Q: The target is a DNRLRE domain-containing protein from Syntrophomonadaceae: MATRISWTTGPIASSSDMSSIRILGLNNTSYTRQVSVRLYDLSFTPKRQIFNNTYSLRPFETLTVNLDVSNLEAWEAQASAFSSSVRFYVTGRSSDGRNRPGTTVMNSELIRF

The starting binder is a nanobody, numbered sequentially along its chain: EVQLQASGGGLVQAGGSLRLSCAASGRTSGLYPMAWFRQAPGKEREFVTAILLDDGRTSYTDSVKGRFTISRDNAKNTVYLEMNSLKPEDTAVYYCATTEVVIFGRPPTPDDYAYWGQGTQVTVSS

The predicted pose of the binder on its target:
Amino acid sequence: MATRISWTTGPIASSSDMSSIRILGLNNTSYTRQVSVRLYDLSFTPKRQIFNNTYSLRPFETLTVNLDVSNLEAWEAQASAFSSSVRFYVTGRSSDGRNRPGTTVMNSELIRF
Amino acid sequence: EVQLQASGGGLVQAGGSLRLSCAASGRTSGLYPMAWFRQAPGKEREFVTAILLDDGRTSYTDSVKGRFTISRDNAKNTVYLEMNSLKPEDTAVYYCATTEVVIFGRPPTPDDYAYWGQGTQVTVSS
């Protein structure tokens, strides 16, 4: 039985024109993999989960999840899968589709936990 | 939370045209595809067309290509479906749907969409 692996952006502060975040997932394996994505609002103690969903990705499929963050001061995104060959990328985006500096977390910058 | 309002259906003769609208309200940031599905009596709901709200890319099921055009209005959170050269086979309840999530590489299904409008009836008489 494969072990669940999780990654986090850690806390990310919103910028003034951020309306959404985009989470990319890539199943870079030859097997169907379950992938989960979570979003937390960090304005609460304890942090408040505002999104949690699981997707079934066929071999080599790509997942795109856009989540509304227009009213968040700070957020944390998490992703999980049962293989380290499922990879993730997270970025904040404005309504015009531009990434926001300081809110992009490249695959190598996500922290495994 | 997200509400979708579809409108514009009606009765039209074969060869005619209709324009459907779908307006989104509520938490609309992060919505990504906006799609139309249709359901004829006794049949399963099927994909018709979609537009990606961030860049405007479109897709169409084969049976409507060249006859239907989907478009968006950036300021109003609204998409439109212009249906031309309508055939009796296009008779169905048309539903708009949206979600925050796309999986590329497979045909869309109703289960891929989280938010649904109420349907609007399109009837094409011969």

A: Every structure and change in binding described here is a prediction, not a measurement.

Q: Would the p.Tyr32Arg variant be a stronger or a weaker candidate for binding the target?

A: Much weaker, the prediction suggests. Tyr32, in the binder's CDR1, rests against the target's Arg22, Thr64 and Asn66. With arginine there, the binder cannot be placed reliably. A positive charge beside the target's Arg22 is a plausible cause. The starting design remains the baseline.

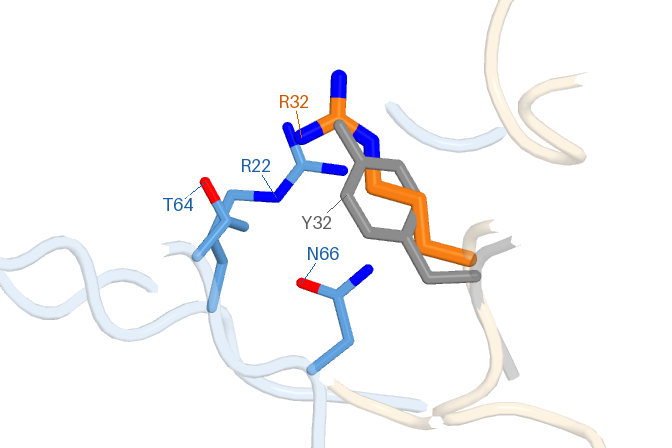
The p.Tyr32Arg site with target Arg22, Thr64 and Asn66; the old side chain is gray, the new one orange and the target's residues blue. Throughout, dashed lines are the polar contacts of just the one model drawn; the text goes by what most predictions agree on, which may be fewer bonds.

Q: Is p.Ser29Asn a good idea or a bad idea for binding?

A: A good idea; predicted affinity rises. Ser29, also in CDR1, sits against the target's Ser19 and Asp68. Asparagine keeps both contacts and adds a hydrogen bond to the target's Ser70, probably because its amide reaches further across this polar patch. This variant becomes the baseline.

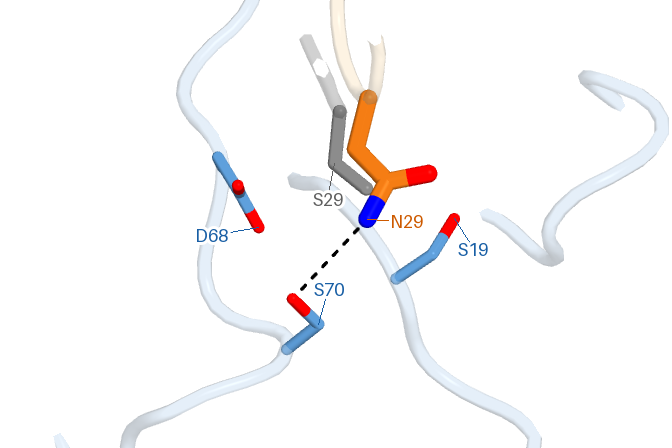
The p.Ser29Asn substitution with target Ser19, Asp68 and Ser70.

Q: Tell me whether p.Arg106Lys leaves the binder binding better or worse than the baseline.

A: Worse, as modelled. Arg106 in CDR3 forms a salt bridge with the target's Glu61 and a hydrogen bond to the backbone of its Ser56, despite the like charge of target Arg58 nearby. The lysine variant has no dependable binding arrangement. Charge alone seems insufficient: arginine's broad guanidinium group may serve both partners more easily. Arg106 stays.

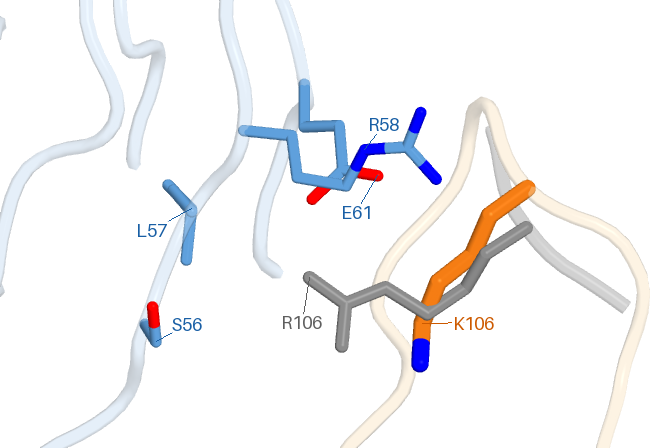
The p.Arg106Lys substitution with target Ser56, Leu57, Arg58 and Glu61.

Q: What does p.Gly30Asn/p.Asp54Met/p.Val102Trp/p.Phe104Leu do to binding?

A: It is predicted to weaken binding greatly, leaving the complex uncertain. In the baseline, binder Gly30, Val102 and Phe104 hydrogen-bond through their backbones to target Asn66, Thr64 and Thr62, respectively. Asp54 in CDR2 forms salt bridges with target Arg22 and Arg93, which neutral methionine cannot do. That loss is a reasonable suspect, but the four effects cannot be separated. None is kept.

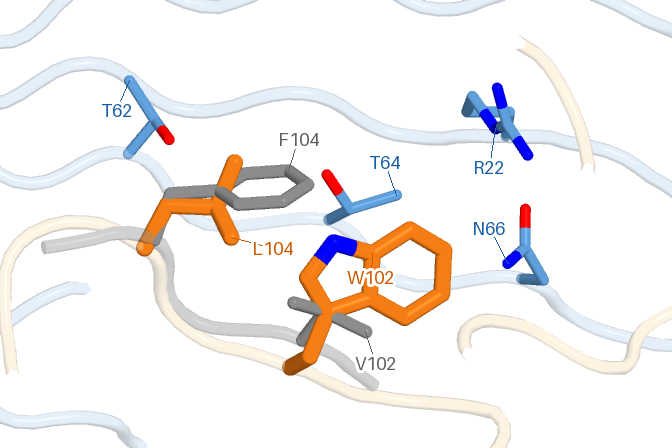
The p.Val102Trp/p.Phe104Leu substitutions with target Arg22, Thr62, Thr64 and Asn66.

Q: Would p.Phe104Tyr make a stronger or a weaker candidate?

A: Weaker, by prediction. This CDR3 position keeps its backbone hydrogen bond with target Thr62, the tyrosine adds packing there, and binder Arg106 settles against target Glu61. However, CDR1 loses the Arg27 salt bridge to target Asp68, the Asn29 contact with Ser19 and the Gly30 backbone bond to Asn66. Those distant losses appear to outweigh the local gain, so the baseline stands.

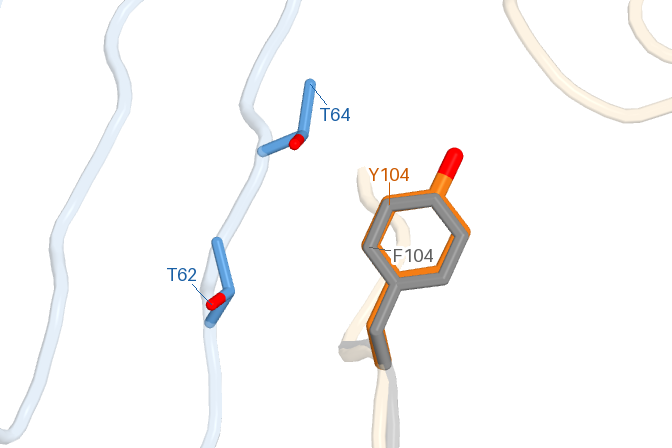
The p.Phe104Tyr substitution with target Thr62 and Thr64.

Q: And p.Val101Ile: good idea or bad idea?

A: A bad idea; computed binding drops. Val101 in CDR3 nestles against the target's Tyr55 and Val65. Isoleucine also reaches Leu63, and binder Arg106 gains packing against target Glu61. But binder Asn29 and Glu100 lose their packing against target Ser19 and Asn66, respectively. The extra carbon may nudge the binder out of its fit. Valine is retained.

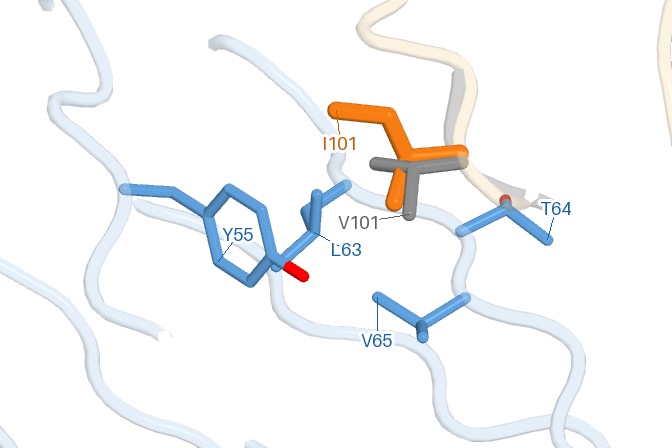
The p.Val101Ile substitution with target Tyr55, Leu63, Thr64 and Val65.

Q: Tell me whether p.Gly30Ser/p.Tyr32Ala/p.Pro33Ala/p.Val102Ile binds better or worse than the baseline.

A: Better, according to the prediction. Ser30 trades glycine's backbone bond to target Asn66 for packing along Asn66, Leu67 and Asp68. Ala32 gives up tyrosine's contacts with target Arg22 and Thr64 and only grazes Asn66. Position 33 makes no lasting contact either way, and Ile102 preserves the backbone bond with target Thr64.

Meanwhile, binder Asn29 loses its bond to target Ser70 but gains hydrogen bonds involving backbone atoms with Ser19, Ser20 and Arg93. Binder Glu100 loses packing against target Asn66. CDR1 seems to settle differently, though no single substitution can take the credit. All four enter the baseline.

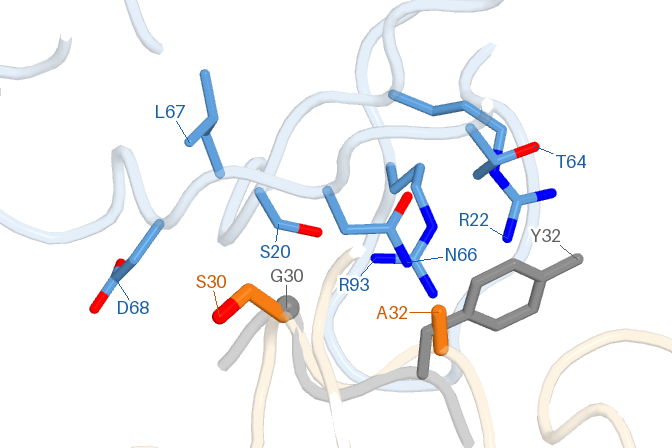
The p.Gly30Ser/p.Tyr32Ala substitutions with target Ser20, Arg22, Thr64, Asn66, Leu67, Asp68 and Arg93.

Q: What does p.Leu31Lys do to binding?

A: It sharply weakens predicted binding. Leu31 in CDR1 only brushes the target's Asn66 and Arg93, and lysine brushes Asn66 alone. Such faint contacts do not explain so large a drop. Leucine may help shape the loop, and a positive charge may be unwelcome near Arg93. Leu31 stays.

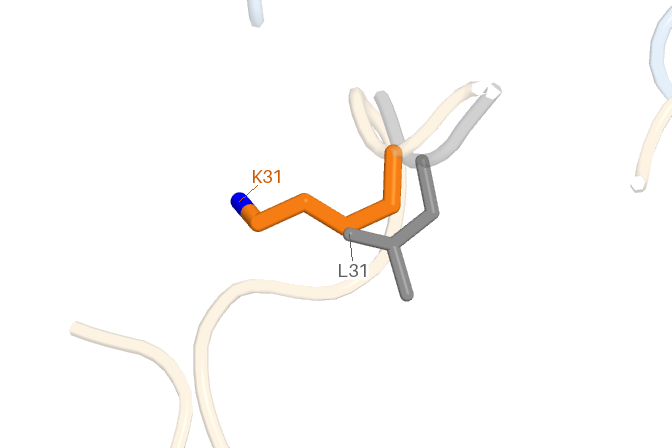
The p.Leu31Lys substitution, with no target residue close enough to be drawn.

Q: Would p.Asn29Leu/p.Val101Ile/p.Ile102Val/p.Phe104Pro be a stronger or a weaker candidate?

A: Far weaker, in the model. Leu29 still touches target Ser19, but asparagine's hydrogen bonds to Ser19, Ser20, Asp68 and Arg93 are gone. Pro104 lacks a backbone NH, loses the bond with target Thr62 and hardly meets that residue. Positions 101 and 102 keep their contacts. Losing hydrogen bonds in two loops likely explains the fall, in unknown proportions. The baseline is unchanged.

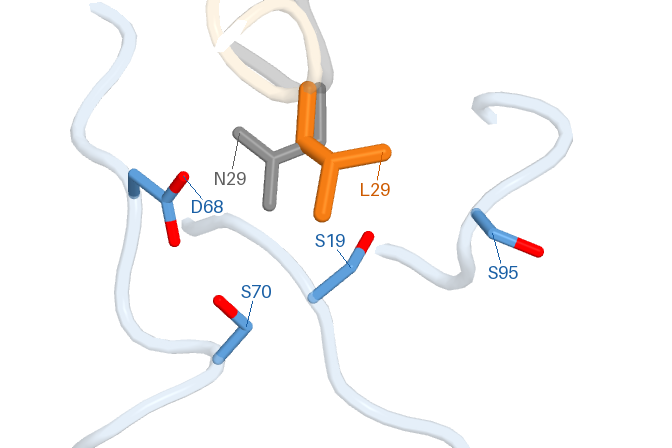
The p.Asn29Leu substitution with target Ser19, Asp68, Ser70 and Ser95.

Q: Is p.Leu31Phe/p.Glu100Val/p.Ile103Thr/p.Phe104Glu a good idea or a bad idea?

A: A bad idea; expected binding drops steeply, and no trustworthy complex emerges. In the baseline, binder Glu100 pairs backbone to backbone with target Asn66, Ile103 lies against target Leu57, Glu61 and Leu63, and Phe104 against Thr62. Threonine offers the leucines less hydrophobic surface, while glutamate replaces a ring with a negative charge not far from Glu61. Either could hurt, as could the changes at 31 and 100. All four are dropped.

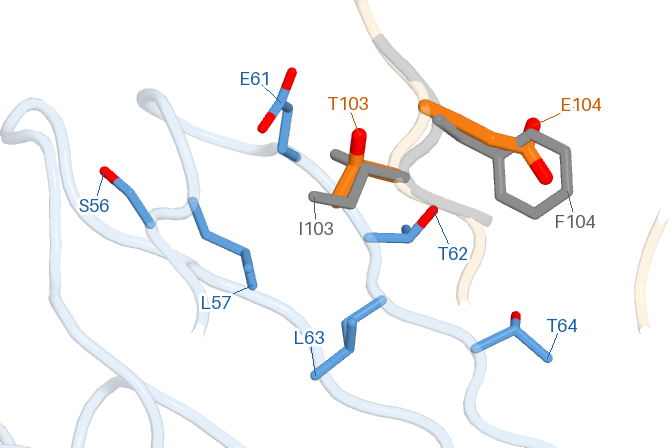
The p.Ile103Thr/p.Phe104Glu substitutions with target Ser56, Leu57, Glu61, Thr62, Leu63 and Thr64.

Q: Tell me whether p.Phe104Tyr/p.Asp112Ser leaves binding better or worse.

A: Better, as computed. Tyr104 keeps phenylalanine's backbone bond and packing with target Thr62, and adds both packing and a hydrogen bond with Thr64, a natural partner for a hydroxyl. Binder Arg106 also gains packing against target Glu61. Position 112, in CDR3, has no persistent target contact before or after.

Tyrosine alone fared worse on an earlier baseline, where it made no bond to Thr64. The intervening substitutions or Ser112 could account for the difference. This pair joins the baseline.

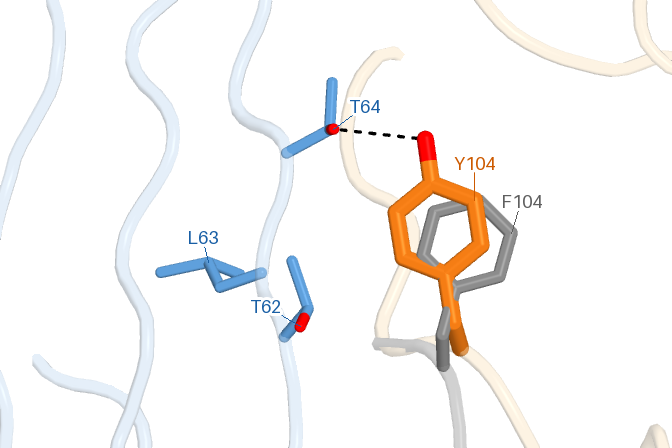
The p.Phe104Tyr substitution with target Thr62, Leu63 and Thr64.

Q: What does p.Arg106Gln do to binding?

A: It weakens binding in the prediction. Glutamine still lies against target Glu61 and hydrogen-bonds to it, but the salt bridge and the bond to the Ser56 backbone disappear. Removing the like charge beside target Arg58 apparently does not compensate. Together with the lysine result, this suggests that both arginine's charge and its shape matter, and it stays.

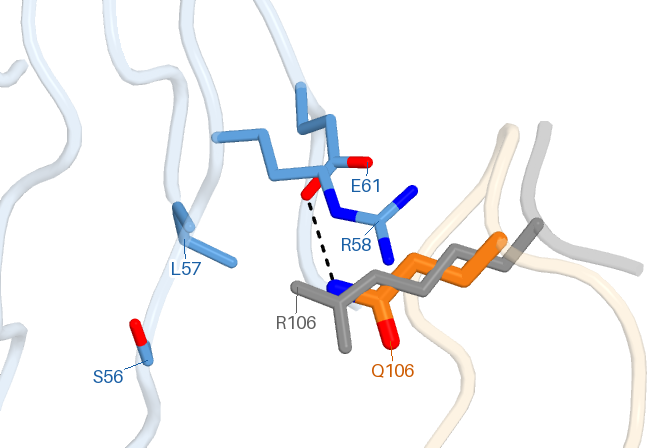
The p.Arg106Gln substitution with target Ser56, Leu57, Arg58 and Glu61.

Q: Would p.Asn29Asp/p.Leu31Ile/p.Asp54Phe/p.Val101Thr be a stronger or a weaker candidate?

A: A much weaker one, the modelling indicates, with no clear placement on the target. Asp29 would put a negative charge beside target Asp68, where asparagine makes a hydrogen bond. Phe54 cannot form the salt bridges with target Arg22 and Arg93, Thr101 brings a hydroxyl to the hydrophobic Tyr55 and Val65, and Ile31 might alter the loop. Any of these may contribute, and none is carried forward.

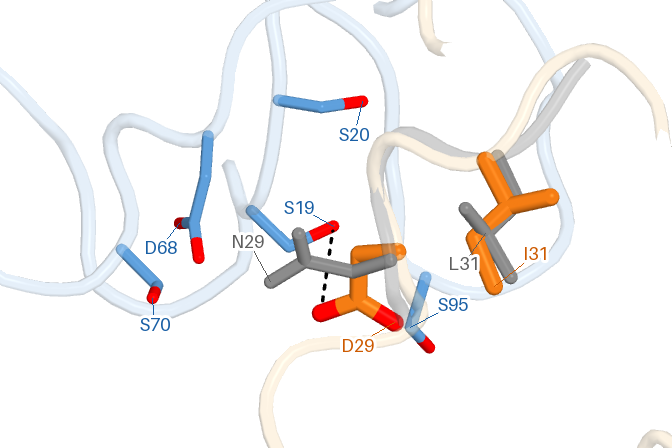
The p.Asn29Asp/p.Leu31Ile substitutions with target Ser19, Ser20, Asp68, Ser70 and Ser95.

Q: How about p.Asn29Asp/p.Ile103Pro: good idea or bad idea?

A: A bad idea; predicted affinity falls a long way, and the binder's position is uncertain. Aspartate at 29 lacks the amide's hydrogen-bond donor and could repel target Asp68. Proline at 103 would give up isoleucine's reach toward target Leu57 and Leu63, and could distort the CDR3 backbone where it pairs with the target's strand. The two effects are not separated. The baseline holds.

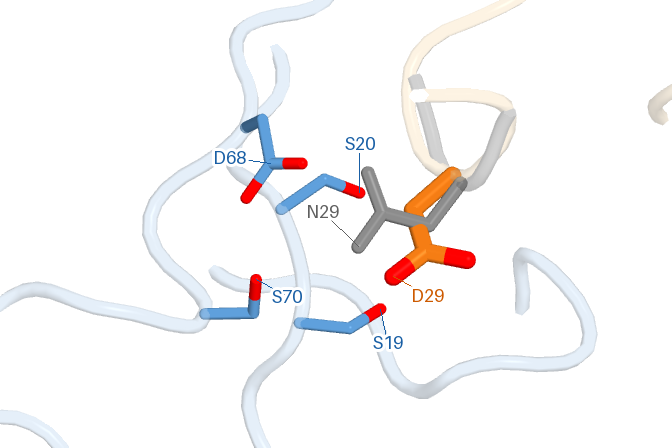
The p.Asn29Asp substitution, with the variant laid onto the earlier design's pose, beside target Ser19, Ser20, Asp68 and Ser70.

Q: Tell me whether p.Ile102Arg binds better or worse than the baseline.

A: Worse, going by the prediction. The backbone bond with target Thr64 survives, while binder Asn29 exchanges its backbone bond with target Arg93 for a hydrogen bond to Ser70. The contacts offer little explanation. Valine and isoleucine are branched near the backbone and favor an extended strand, which arginine may support less well. Ile102 remains.

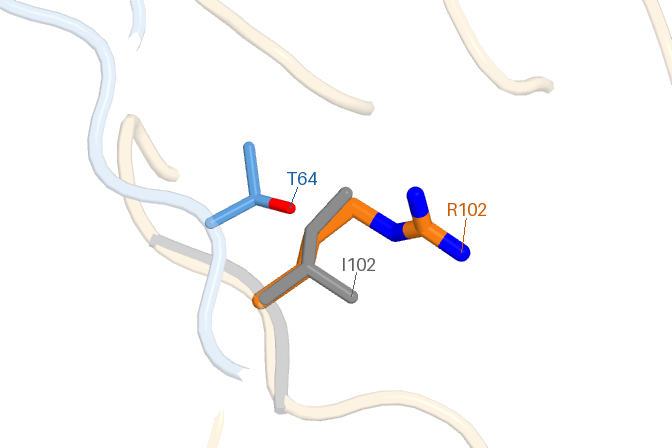
The p.Ile102Arg substitution with target Thr64.

Q: What does p.Leu31Trp do to binding?

A: It weakens modelled binding. Tryptophan, like leucine, only skims the target's Asn66 and Arg93, so the contacts do not account for the result. Since lysine also fared worse here, leucine may matter mainly for the shape of CDR1. It is retained.

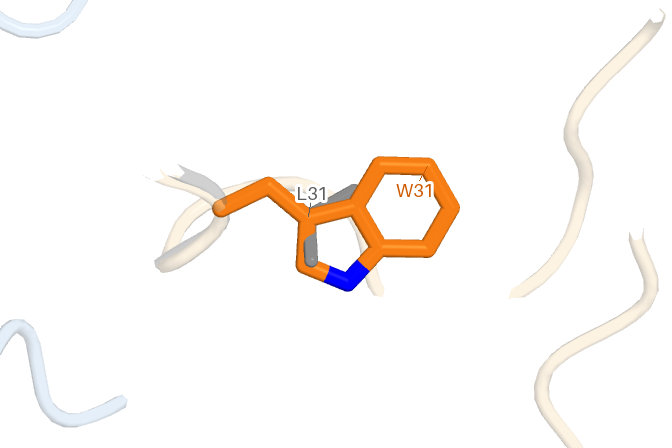
The p.Leu31Trp substitution, with no target residue near enough to be drawn.

Q: Which design comes out best overall?

A: The one carrying p.Ser29Asn/p.Gly30Ser/p.Tyr32Ala/p.Pro33Ala/p.Val102Ile/p.Phe104Tyr/p.Asp112Ser. It is predicted to bind far better than the starting design, with a confidently modelled interface.

Its sequence is: EVQLQASGGGLVQAGGSLRLSCAASGRTNSLAAMAWFRQAPGKEREFVTAILLDDGRTSYTDSVKGRFTISRDNAKNTVYLEMNSLKPEDTAVYYCATTEVIIYGRPPTPDSYAYWGQGTQVTVSS

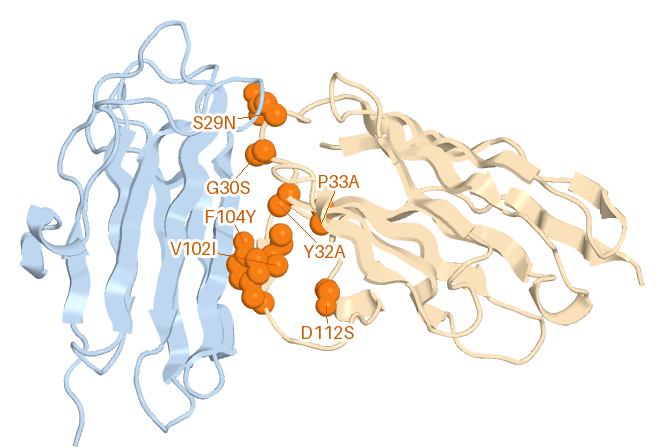
The whole final complex, with the target pale blue, the binder pale orange and the side chains that differ from the start as orange spheres.

Q: What does this target want from a binder?

A: The predictions favor a CDR3 that runs alongside a target strand, with binder positions 100, 102 and 104 bonding backbone to backbone with target Asn66, Thr64 and Thr62. Branched hydrophobic side chains suit this stretch: valine at 101 against target Tyr55 and Val65, isoleucine at 102, and isoleucine at 103 against target Leu57 and Leu63. An aromatic ring suits 104, with tyrosine favored in the setting where it bonds to Thr64.

Around that strand, they favor complementary charges: binder Arg27 with target Asp68, Asp54 with Arg22 and Arg93, and Arg106 with Glu61. In CDR1, they favor asparagine's neutral amide at 29, leucine at 31, and small residues at 30, 32 and 33, though those three are supported only as part of a group.

They argue against positive charges at 31, 32 and 102, extra bulk at 31 or 101, and lysine or glutamine at 106. Proline in the paired strand, aspartate or leucine at 29 and loss of the acid at 54 also look risky, although each appears only alongside other substitutions. A new local contact seems worthwhile only when the rest of the interface holds.